Sequence changes in a minibinder against an Amblyomma Kunitz domain protein

The target, a BPTI/Kunitz inhibitor domain-containing protein from Amblyomma, has the sequence: MKFLSIILLWGLNGVVPSPGDGLAKGEALESQSNGWETNVCFLRKNGNGTICQPLGYEIRYYYHQETDRCISFIPKSCGTTDGNNFAKREDCIKKCMPFSHCLVKKTGRKNNTNEGYTYLLGPDMCISAKYGVNAKYWPNANRFHTSYECHNTCAPGEPRK

The starting design, an 82-residue minibinder, has the sequence: MKSYYGLYPGEDGKVYLDEVNDELEKLLIVLREKAMLRNMDDEDLQQLVFFWAQVMEETGGSLSDEEVFDEALKRFEEYQRQ

A model of the two together, with the target as the first chain:
């Protein structure tokens, strides 16, 4: 399977936007903190994009609390993009999933025998590595037995419709 | 097998992570950006990184970053035609 998420994030111009999610701001509970206490992650999805005339194609991200994931969407309206709305998935993960094992990459060693995958946040990619027999795997660590599992957990692969 | 930036090419055609450091992440970010400009998906990027590691291993790090990338890209394009 090709990992289309990266390409679709940058290669899809001119796709006709669909009718959108409403914009919404939840009740704001924190005002000065911007770390682990931030309320933007618990706000309702802000479905706005930045391209208004005409309404353009772009891919943005929001934190979906029920699944503890940063999920892509194509905005169906335009306006301010504050709150639970991110231009980059990396920013969503760092903001809303600060304790996720996805943030802690796991090196391998050439002499190990167990193939696995780890997610690298910076380049937003999963890469193969060799692990020891006692290595911990997801959900306890950023190691996966398959590329599919790694992508679906930390790098979901493709922008969605 | 020698690792460059903590990557090495496997005999199975996959690239493997042996070590993580700031130089590796900078390299991978650059390679991903170049891949995006060429409309490559994640699987294509993985293959490009494999060829990058292969060229580095074969040349012992004697080529410039651009020369390594140009050769890796050439191998990737030839691979896609098969």
């Amino acid at each position: 399977m090709k990992f289309l998420s990266i390409i679709l994030l940058w290669g899809l111009n001119g796709v006709v936007p669909s009718p959108g999610d409403g914009l919404a701001k939840g009740e704001a509970l924190e005002s000065q903190s911007n770390g682990w206490e931030t309320n933007v992650c618990f706000l309702r999805k802000n479905g706005n994009g930045t391209i208004c005339q005409p309404l353009g194609y772009e891919i943005r991200y929001y934190y979906h609390q029920e699944t503890d994931r940063c999920i892509s969407f194509i905005p169906k309206s335009c306006g301010t993009t504050d709150g639970n709305n991110f231009a980059k998935r990396e920013d969503c993960i760092k903001k809303c999933m600060p304790f996720s094992h996805c943030l802690v990459k796991k090196t391998g060693r050439k002499n190990n025998t167990n193939e696995g995958y780890t997610y690298l946040l910076g380049p937003d990619m999963c890469i193969s590595a060799k692990y020891g027999v006692n290595a911990k795997y997801w959900p306890n660590a950023n190691r996966f037995h398959t590329s599919y599992e790694c992508h679906n957990t930390c790098a979901p692969g493709e922008p969605r419709k | 097998m020698k690792s460059y930036y903590g990557l090495y090419p496997g005999e199975d055609g996959k690239v493997y992570l042996d070590e993580v450091n700031d130089e590796l992440e900078k390299l991978l970010i650059v390679l991903r950006e170049k891949a995006m400009l060429r409309n490559m998906d994640d699987e294509d990027l993985q293959q490009l990184v494999f060829f990058w590691a292969q060229v580095m291993e074969e040349t012992g790090g004697s080529l410039s970053d651009e020369e390594v990338f140009d050769e890796a890209l050439k191998r990737f394009e030839e691979y896609q035609r098969q």

The site centres on target residues Glu115 to Lys130, which form strands and a connecting loop. It also takes in a basic target loop, Lys105 to Lys110, and target His151 on a helix. In the starting design, the binder's second strand runs along target Ile127 to Lys130, the following loop meets the basic loop, and the first two helices cover target Gly122 to Cys126.

All structures here are computed, and every outcome reflects a prediction of interface quality rather than a measurement. Each mutant is made from, and compared with, the best design so far, called the baseline. Residues belong to the binder unless marked as the target's.

The first mutant combines Leu28 to Val with Asn39 to Leu, and the modelled interface deteriorates sharply. In the baseline, Leu28 on the first helix rests against target Pro123 and Met125, while the loop residue Asn39 has no consistent partner. The mutant cannot be placed reliably on the target. The shorter valine may fail to reach this nonpolar patch, but either change could be responsible.

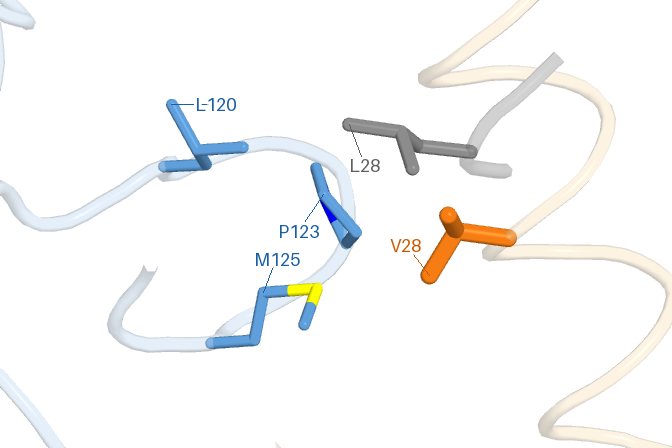
Leu28 to Val, with the old side chain in gray, the new one in orange, and target Leu120, Pro123 and Met125 in blue. Each close-up shows one of several predicted models, with close polar atoms joined by dashes; only those that persist from model to model count as bonds in the text.

Asp42 to Ile, on the second helix, is predicted to be harmless, though it brings no gain and is not kept. The binder shifts, but isoleucine lies against target His151 as aspartate does, suggesting that this contact does not require a charge.

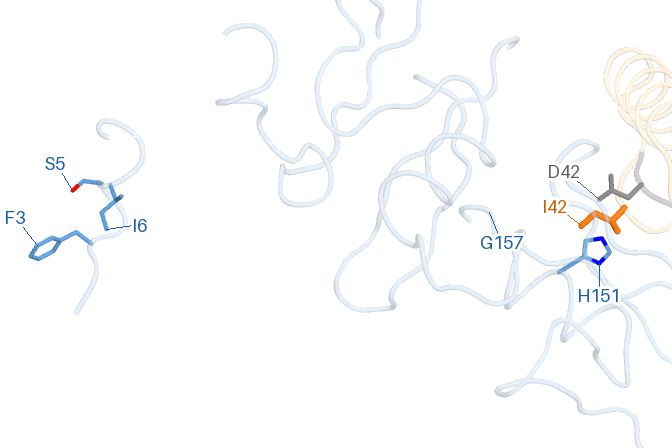
Asp42 to Ile, with target residues including His151 and Gly157.

With Glu25 to Gln, on the first helix, the modelled interface deteriorates. Glu25 forms a salt bridge with target Lys105, whereas glutamine only grazes target Gly122 and Pro123, and the binder moves. Since the two side chains are similar in size, the lost negative charge is the likely cause.

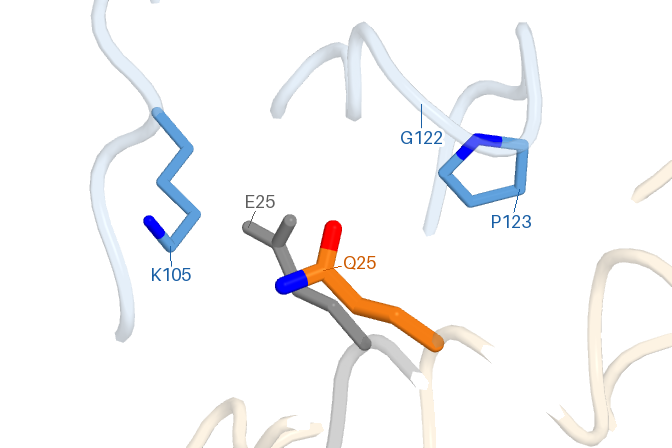
Glu25 to Gln, with target Lys105, Gly122 and Pro123.

Asp18 to Asn together with Leu45 to Met is predicted to be harmful. Loop residue 18 keeps its hydrogen bond to the backbone of target Lys110, and residue 45 on the second helix stays against target Met125. The binder shifts, and Asn18 and Leu7 gain packing with target Lys110 and Ile127, respectively. These contacts do not explain the decline, although removing an acid beside the basic loop may contribute.

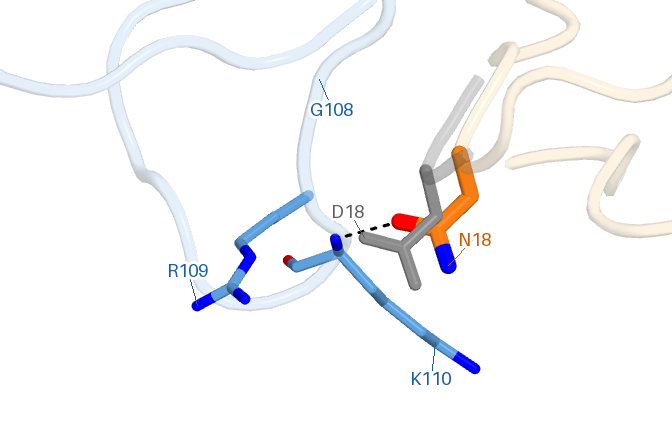
Asp18 to Asn, with target Gly108, Arg109 and Lys110.

When Asp42 to Asn is paired with Asp44 to Glu, both on the second helix, the modelled interface improves. Residue 42 meets target His151 before and after, and residue 44 has no persistent target contact in either form, so the source of the gain is unclear. Both changes enter the baseline.

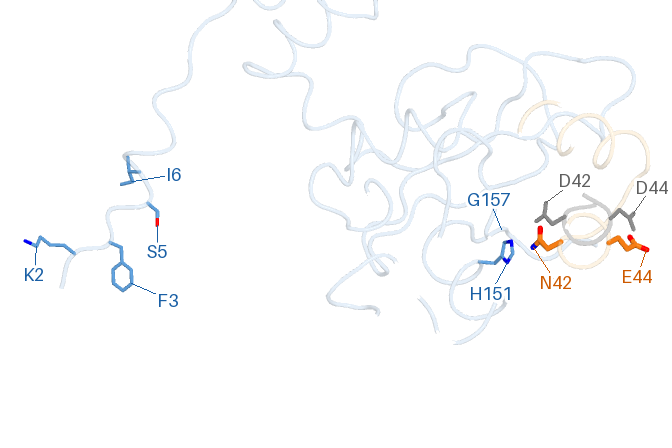
Asp42 to Asn and Asp44 to Glu, with target residues including Phe3, Ile6 and His151.

Val15 to His with Asn42 to Leu is predicted to be very harmful. Val15, on the second strand, sits against target Ile127 and makes a backbone hydrogen bond to target Ser128; histidine hardly reaches that serine. Leu42 retains target His151 and adds target Cys126, and Gln46 gains contacts, but Arg32 loses its salt bridge to target Asp124. Because position 42 has already tolerated the nonpolar isoleucine, the larger, more polar residue at 15 is the likelier cause.

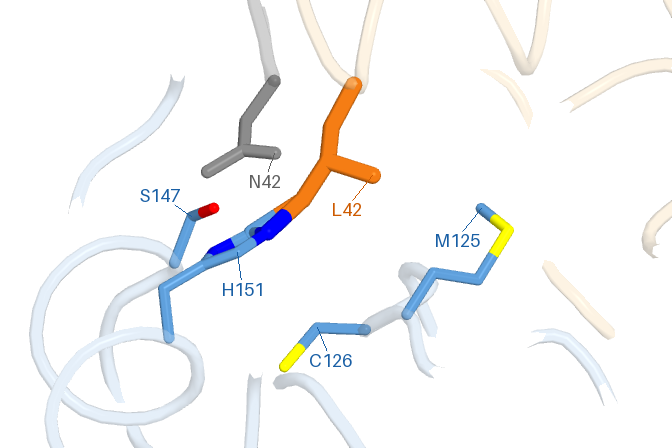
Asn42 to Leu, with target Met125, Cys126, Ser147 and His151.

Combining Tyr8 to Thr with Asn39 to Leu makes the modelled interface deteriorate. Tyr8, on the first strand, lies against target Lys110, which the smaller threonine scarcely reaches. Asn39 contacts target Tyr57 in this baseline, while leucine only brushes target Arg160. The binder shifts, gaining some contacts but losing that of Val15 with target Ile127, among others. An aromatic ring may suit the long lysine side chain, but the two changes are not separated.

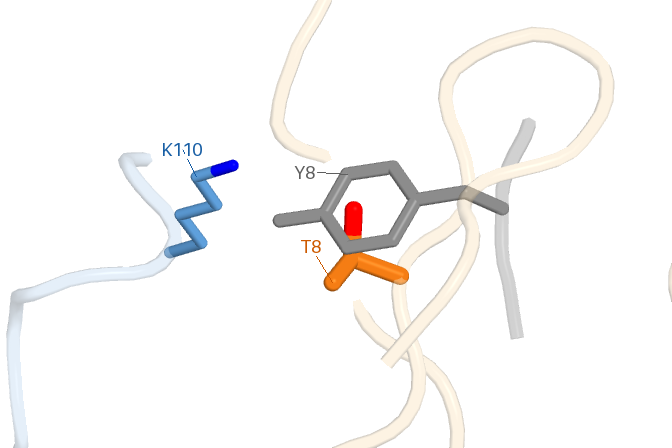
Tyr8 to Thr beside target Lys110, with the old binder laid onto the new pose.

Changing Asn42 back to Asp leaves the modelled interface about the same, and both residues rest on target His151. This mutant differs from the start only by Glu44, which hints that the earlier gain depends little on Asn42. The baseline keeps Asn42 and Glu44.

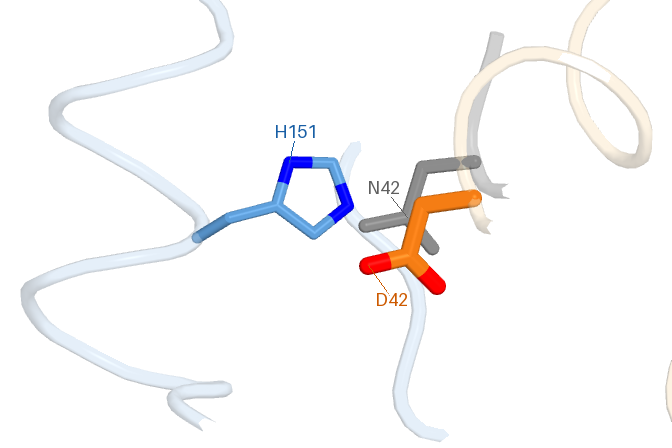
Asn42 to Asp, with target His151.

Lys14 to Trp, on the second strand, is predicted to be strongly harmful. The salt bridge to target Glu115 disappears, leaving tryptophan in only glancing contact with target Ser128. Leu17 also loses its backbone hydrogen bond with target Gly108. A bulky neutral ring thus appears both to remove a charge pair and to disturb the seating of the strand.

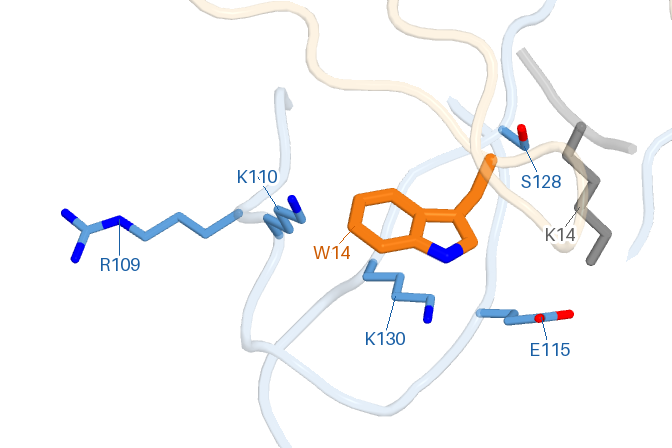
Lys14 to Trp near target Glu115, Ser128 and Lys130, with the old binder laid onto the new pose.

With Ile29 to Gln and Gln46 to Arg, the modelled interface deteriorates severely. In the baseline, Ile29 on the first helix covers target Gly122 and Pro123, and Gln46 on the second hydrogen-bonds to target Ser147 and the backbone of target Cys126. No dependable arrangement emerges for the mutant. A polar residue may suit the proline poorly, or arginine may be too long for the glutamine's place.

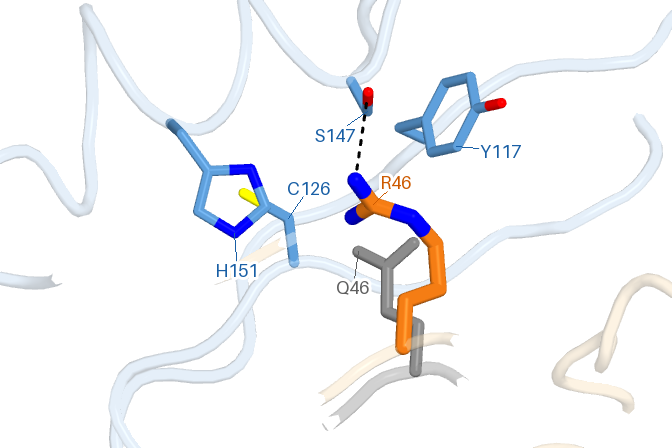
Gln46 to Arg, with target Tyr117, Cys126, Ser147 and His151.

The combination of Lys14 to Glu, Leu28 to Ala and Arg32 to Gln is predicted to be very harmful. The mutant's position is uncertain, so only the old contacts offer clues. Glu14 would face a like charge at target Glu115, and Ala28 would offer little surface to target Pro123 and Met125. Gln32, on the first helix, cannot replace the salt bridge to target Asp124. Any of these could contribute.

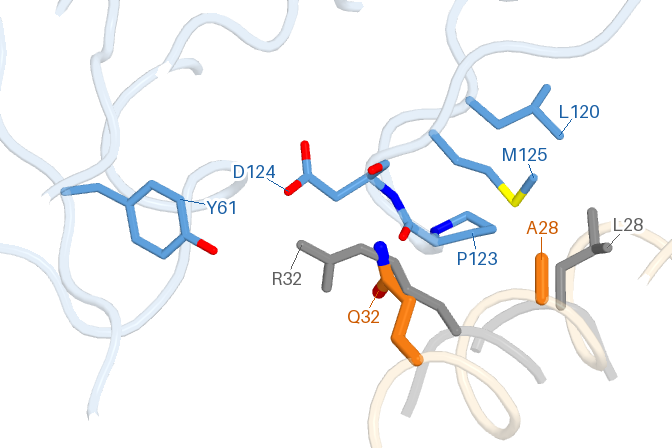
Arg32 to Gln and Leu28 to Ala near target Pro123, Asp124 and Met125, with the mutant laid onto the earlier design's pose.

Met36 to Lys, Asn39 to Gly and Tyr79 to Lys are together predicted to be harmless. Residue 36 on the first helix gives up most of its contact with target Ile59, and residue 39 loses target Tyr57. Residue 79 on the third helix has no regular partner before or after. These positions appear peripheral, and the baseline stays as it is.

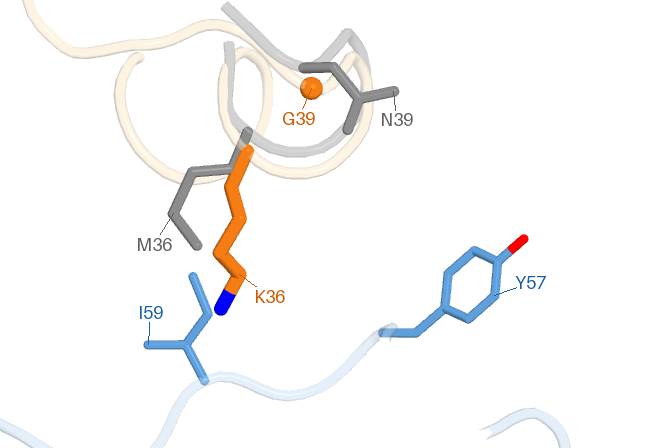
Met36 to Lys and Asn39 to Gly, with target Tyr57 and Ile59.

With Met1 to Phe, Tyr8 to Gly and Asp18 to Ser, the modelled interface deteriorates greatly. All three original residues engage target Lys110, Tyr8 by packing and the others by hydrogen bonds. Phe1 and Gly8 make no lasting contact, and Ser18 only skims the basic loop. Val15, Tyr16 and Leu17 also lose contacts, suggesting that a looser hold around target Lys110 unsettles the second strand.

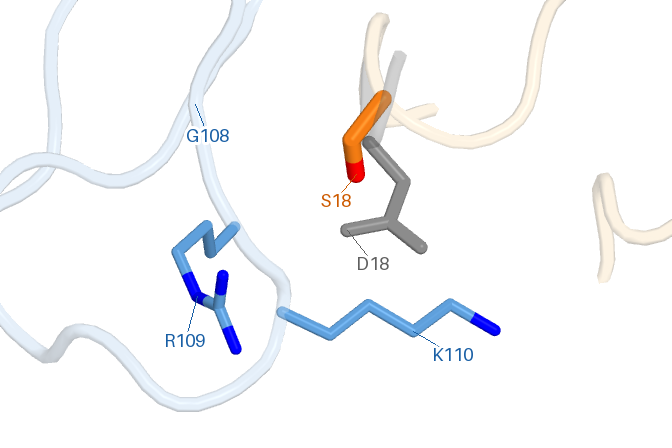
Asp18 to Ser, with target Gly108, Arg109 and Lys110.

Asp18 to Glu alone is predicted to be helpful and joins the baseline. The hydrogen bond to the backbone of target Lys110 gives way to light contact along target Thr107 to Lys110, so the contacts do not account for the gain. One possibility is that the longer side chain places its negative charge more favorably near the basic loop.

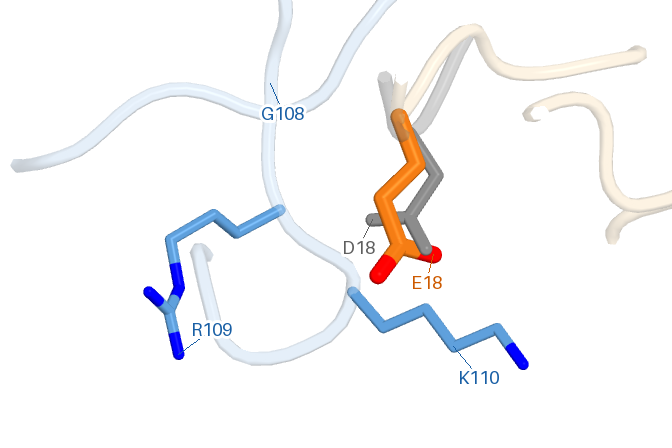
Asp18 to Glu, with target Gly108, Arg109 and Lys110.

A mutant carrying Tyr16 to Leu, Glu18 to Ile and Leu28 to Arg shows a large deterioration of the modelled interface and has no reliable placement. In the baseline, Tyr16 on the second strand spreads over target Glu115 and Ser128 to Lys130. The changes remove that broad ring, take an acid from the basic loop's vicinity and put a charge by target Pro123 and Met125. Each is a plausible cause.

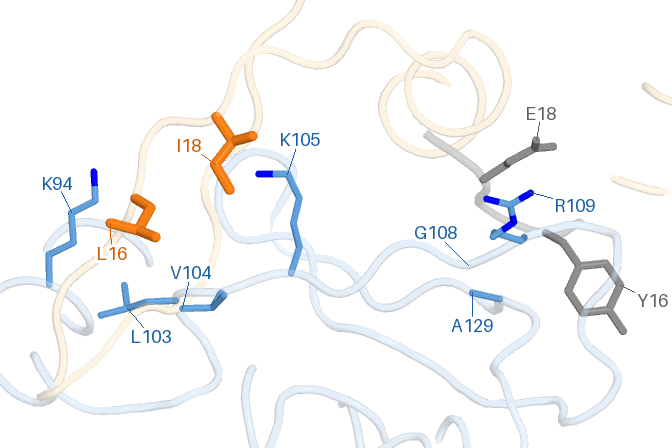
Tyr16 to Leu and Glu18 to Ile near target Lys105, Arg109 and Ala129, with the mutant laid onto the earlier design's pose.

Val15 to Glu, Leu17 to Asp and Val49 to Ile are jointly predicted to be very harmful, and no well-defined complex results. In the baseline, Val15 and Leu17 both contact target Ile127. Leu17 also meets target Thr107 and Leu120 and pairs its backbone with target Gly108 and Ser128. Val49, on the second helix, only brushes the target. Placing acids against a nonpolar surface probably costs more than the conservative change at 49.

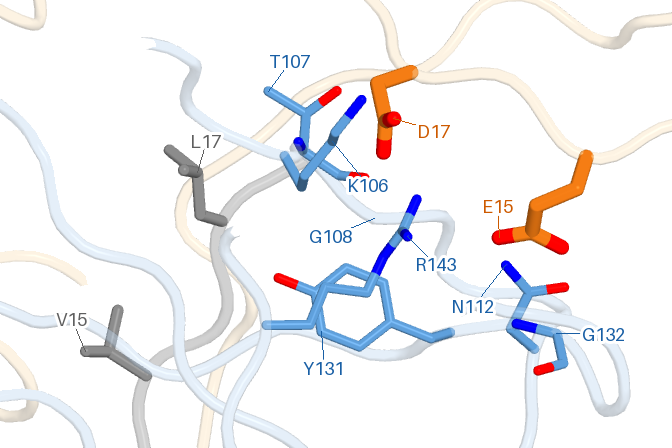
Leu17 to Asp and Val15 to Glu near target Thr107, Gly108 and Tyr131, with the mutant laid onto the earlier design's pose.

With Glu19 to Tyr, Val20 to Asp and Arg32 to Lys, the modelled interface improves, and all three changes are kept. Loop residue 19 only grazes target Thr107 in either form. Val20 lies against target Lys105 and Thr107, whereas Asp20 stays against the lysine and forms a salt bridge with it. Lys32 preserves the salt bridge to target Asp124 and hydrogen-bonds to the backbone of target Pro123 and Asp124. Glu18 gains a salt bridge to target Lys110 and Glu25 a hydrogen bond to target Gly122, while Val15, Leu17 and Gln46 lose some contact. Better charge pairing with the basic loop is a reasonable explanation, though no change is isolated.

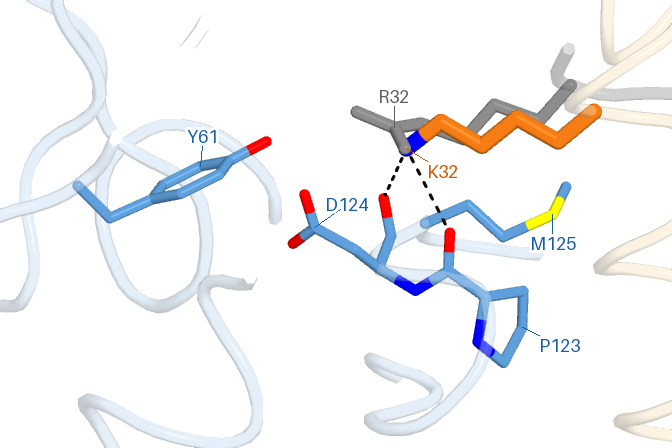
Arg32 to Lys, with target Tyr61, Pro123, Asp124 and Met125.

This mutant is the best design overall, with a confidently predicted interface that is greatly improved over the start. It carries Asp18 to Glu, Glu19 to Tyr, Val20 to Asp, Arg32 to Lys, Asp42 to Asn and Asp44 to Glu.

Its sequence is: MKSYYGLYPGEDGKVYLEYDNDELEKLLIVLKEKAMLRNMDNEELQQLVFFWAQVMEETGGSLSDEEVFDEALKRFEEYQRQ

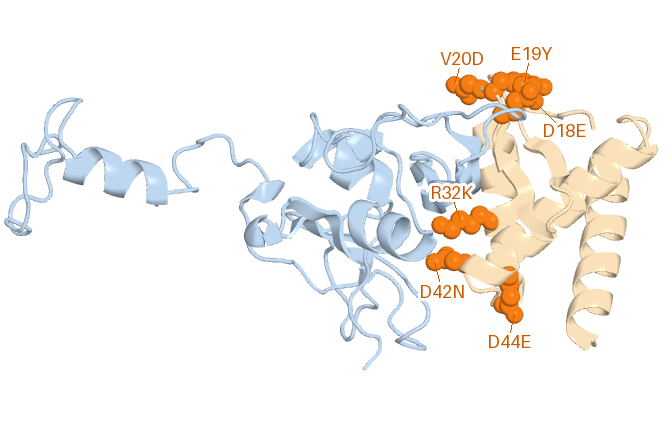
The final complex, with the target in pale blue, the binder in pale orange and the side chains that differ from the start as orange spheres.

The predictions favor a binder that surrounds a nonpolar centre with complementary charges. At the centre, Val15 and Leu17 cover target Ile127, with the strand's backbone paired to the target, while Leu28, Ile29 and Leu45 cover target Pro123 and Met125. Aromatic rings at 8 and 16 supply further packing, and Gln46 offers a neutral hydrogen bond to target Cys126. Around these, the favored pattern has acids at 18, 20 and 25 facing target Lys110 and Lys105, with glutamate preferred at 18, and bases at 14 and 32 facing target Glu115 and Asp124.

Positions 36, 42 and 79 appear tolerant, and Glu44 accompanies a gain without a direct contact. The clearest changes to avoid, each seen alone, are neutralizing Glu25 and replacing Lys14 with a bulky neutral residue. Combined changes argue less directly against shrinking the side chains at 8, 16 and 28, placing leucine at 39 or arginine at 46, and bringing polar or charged groups into the nonpolar centre.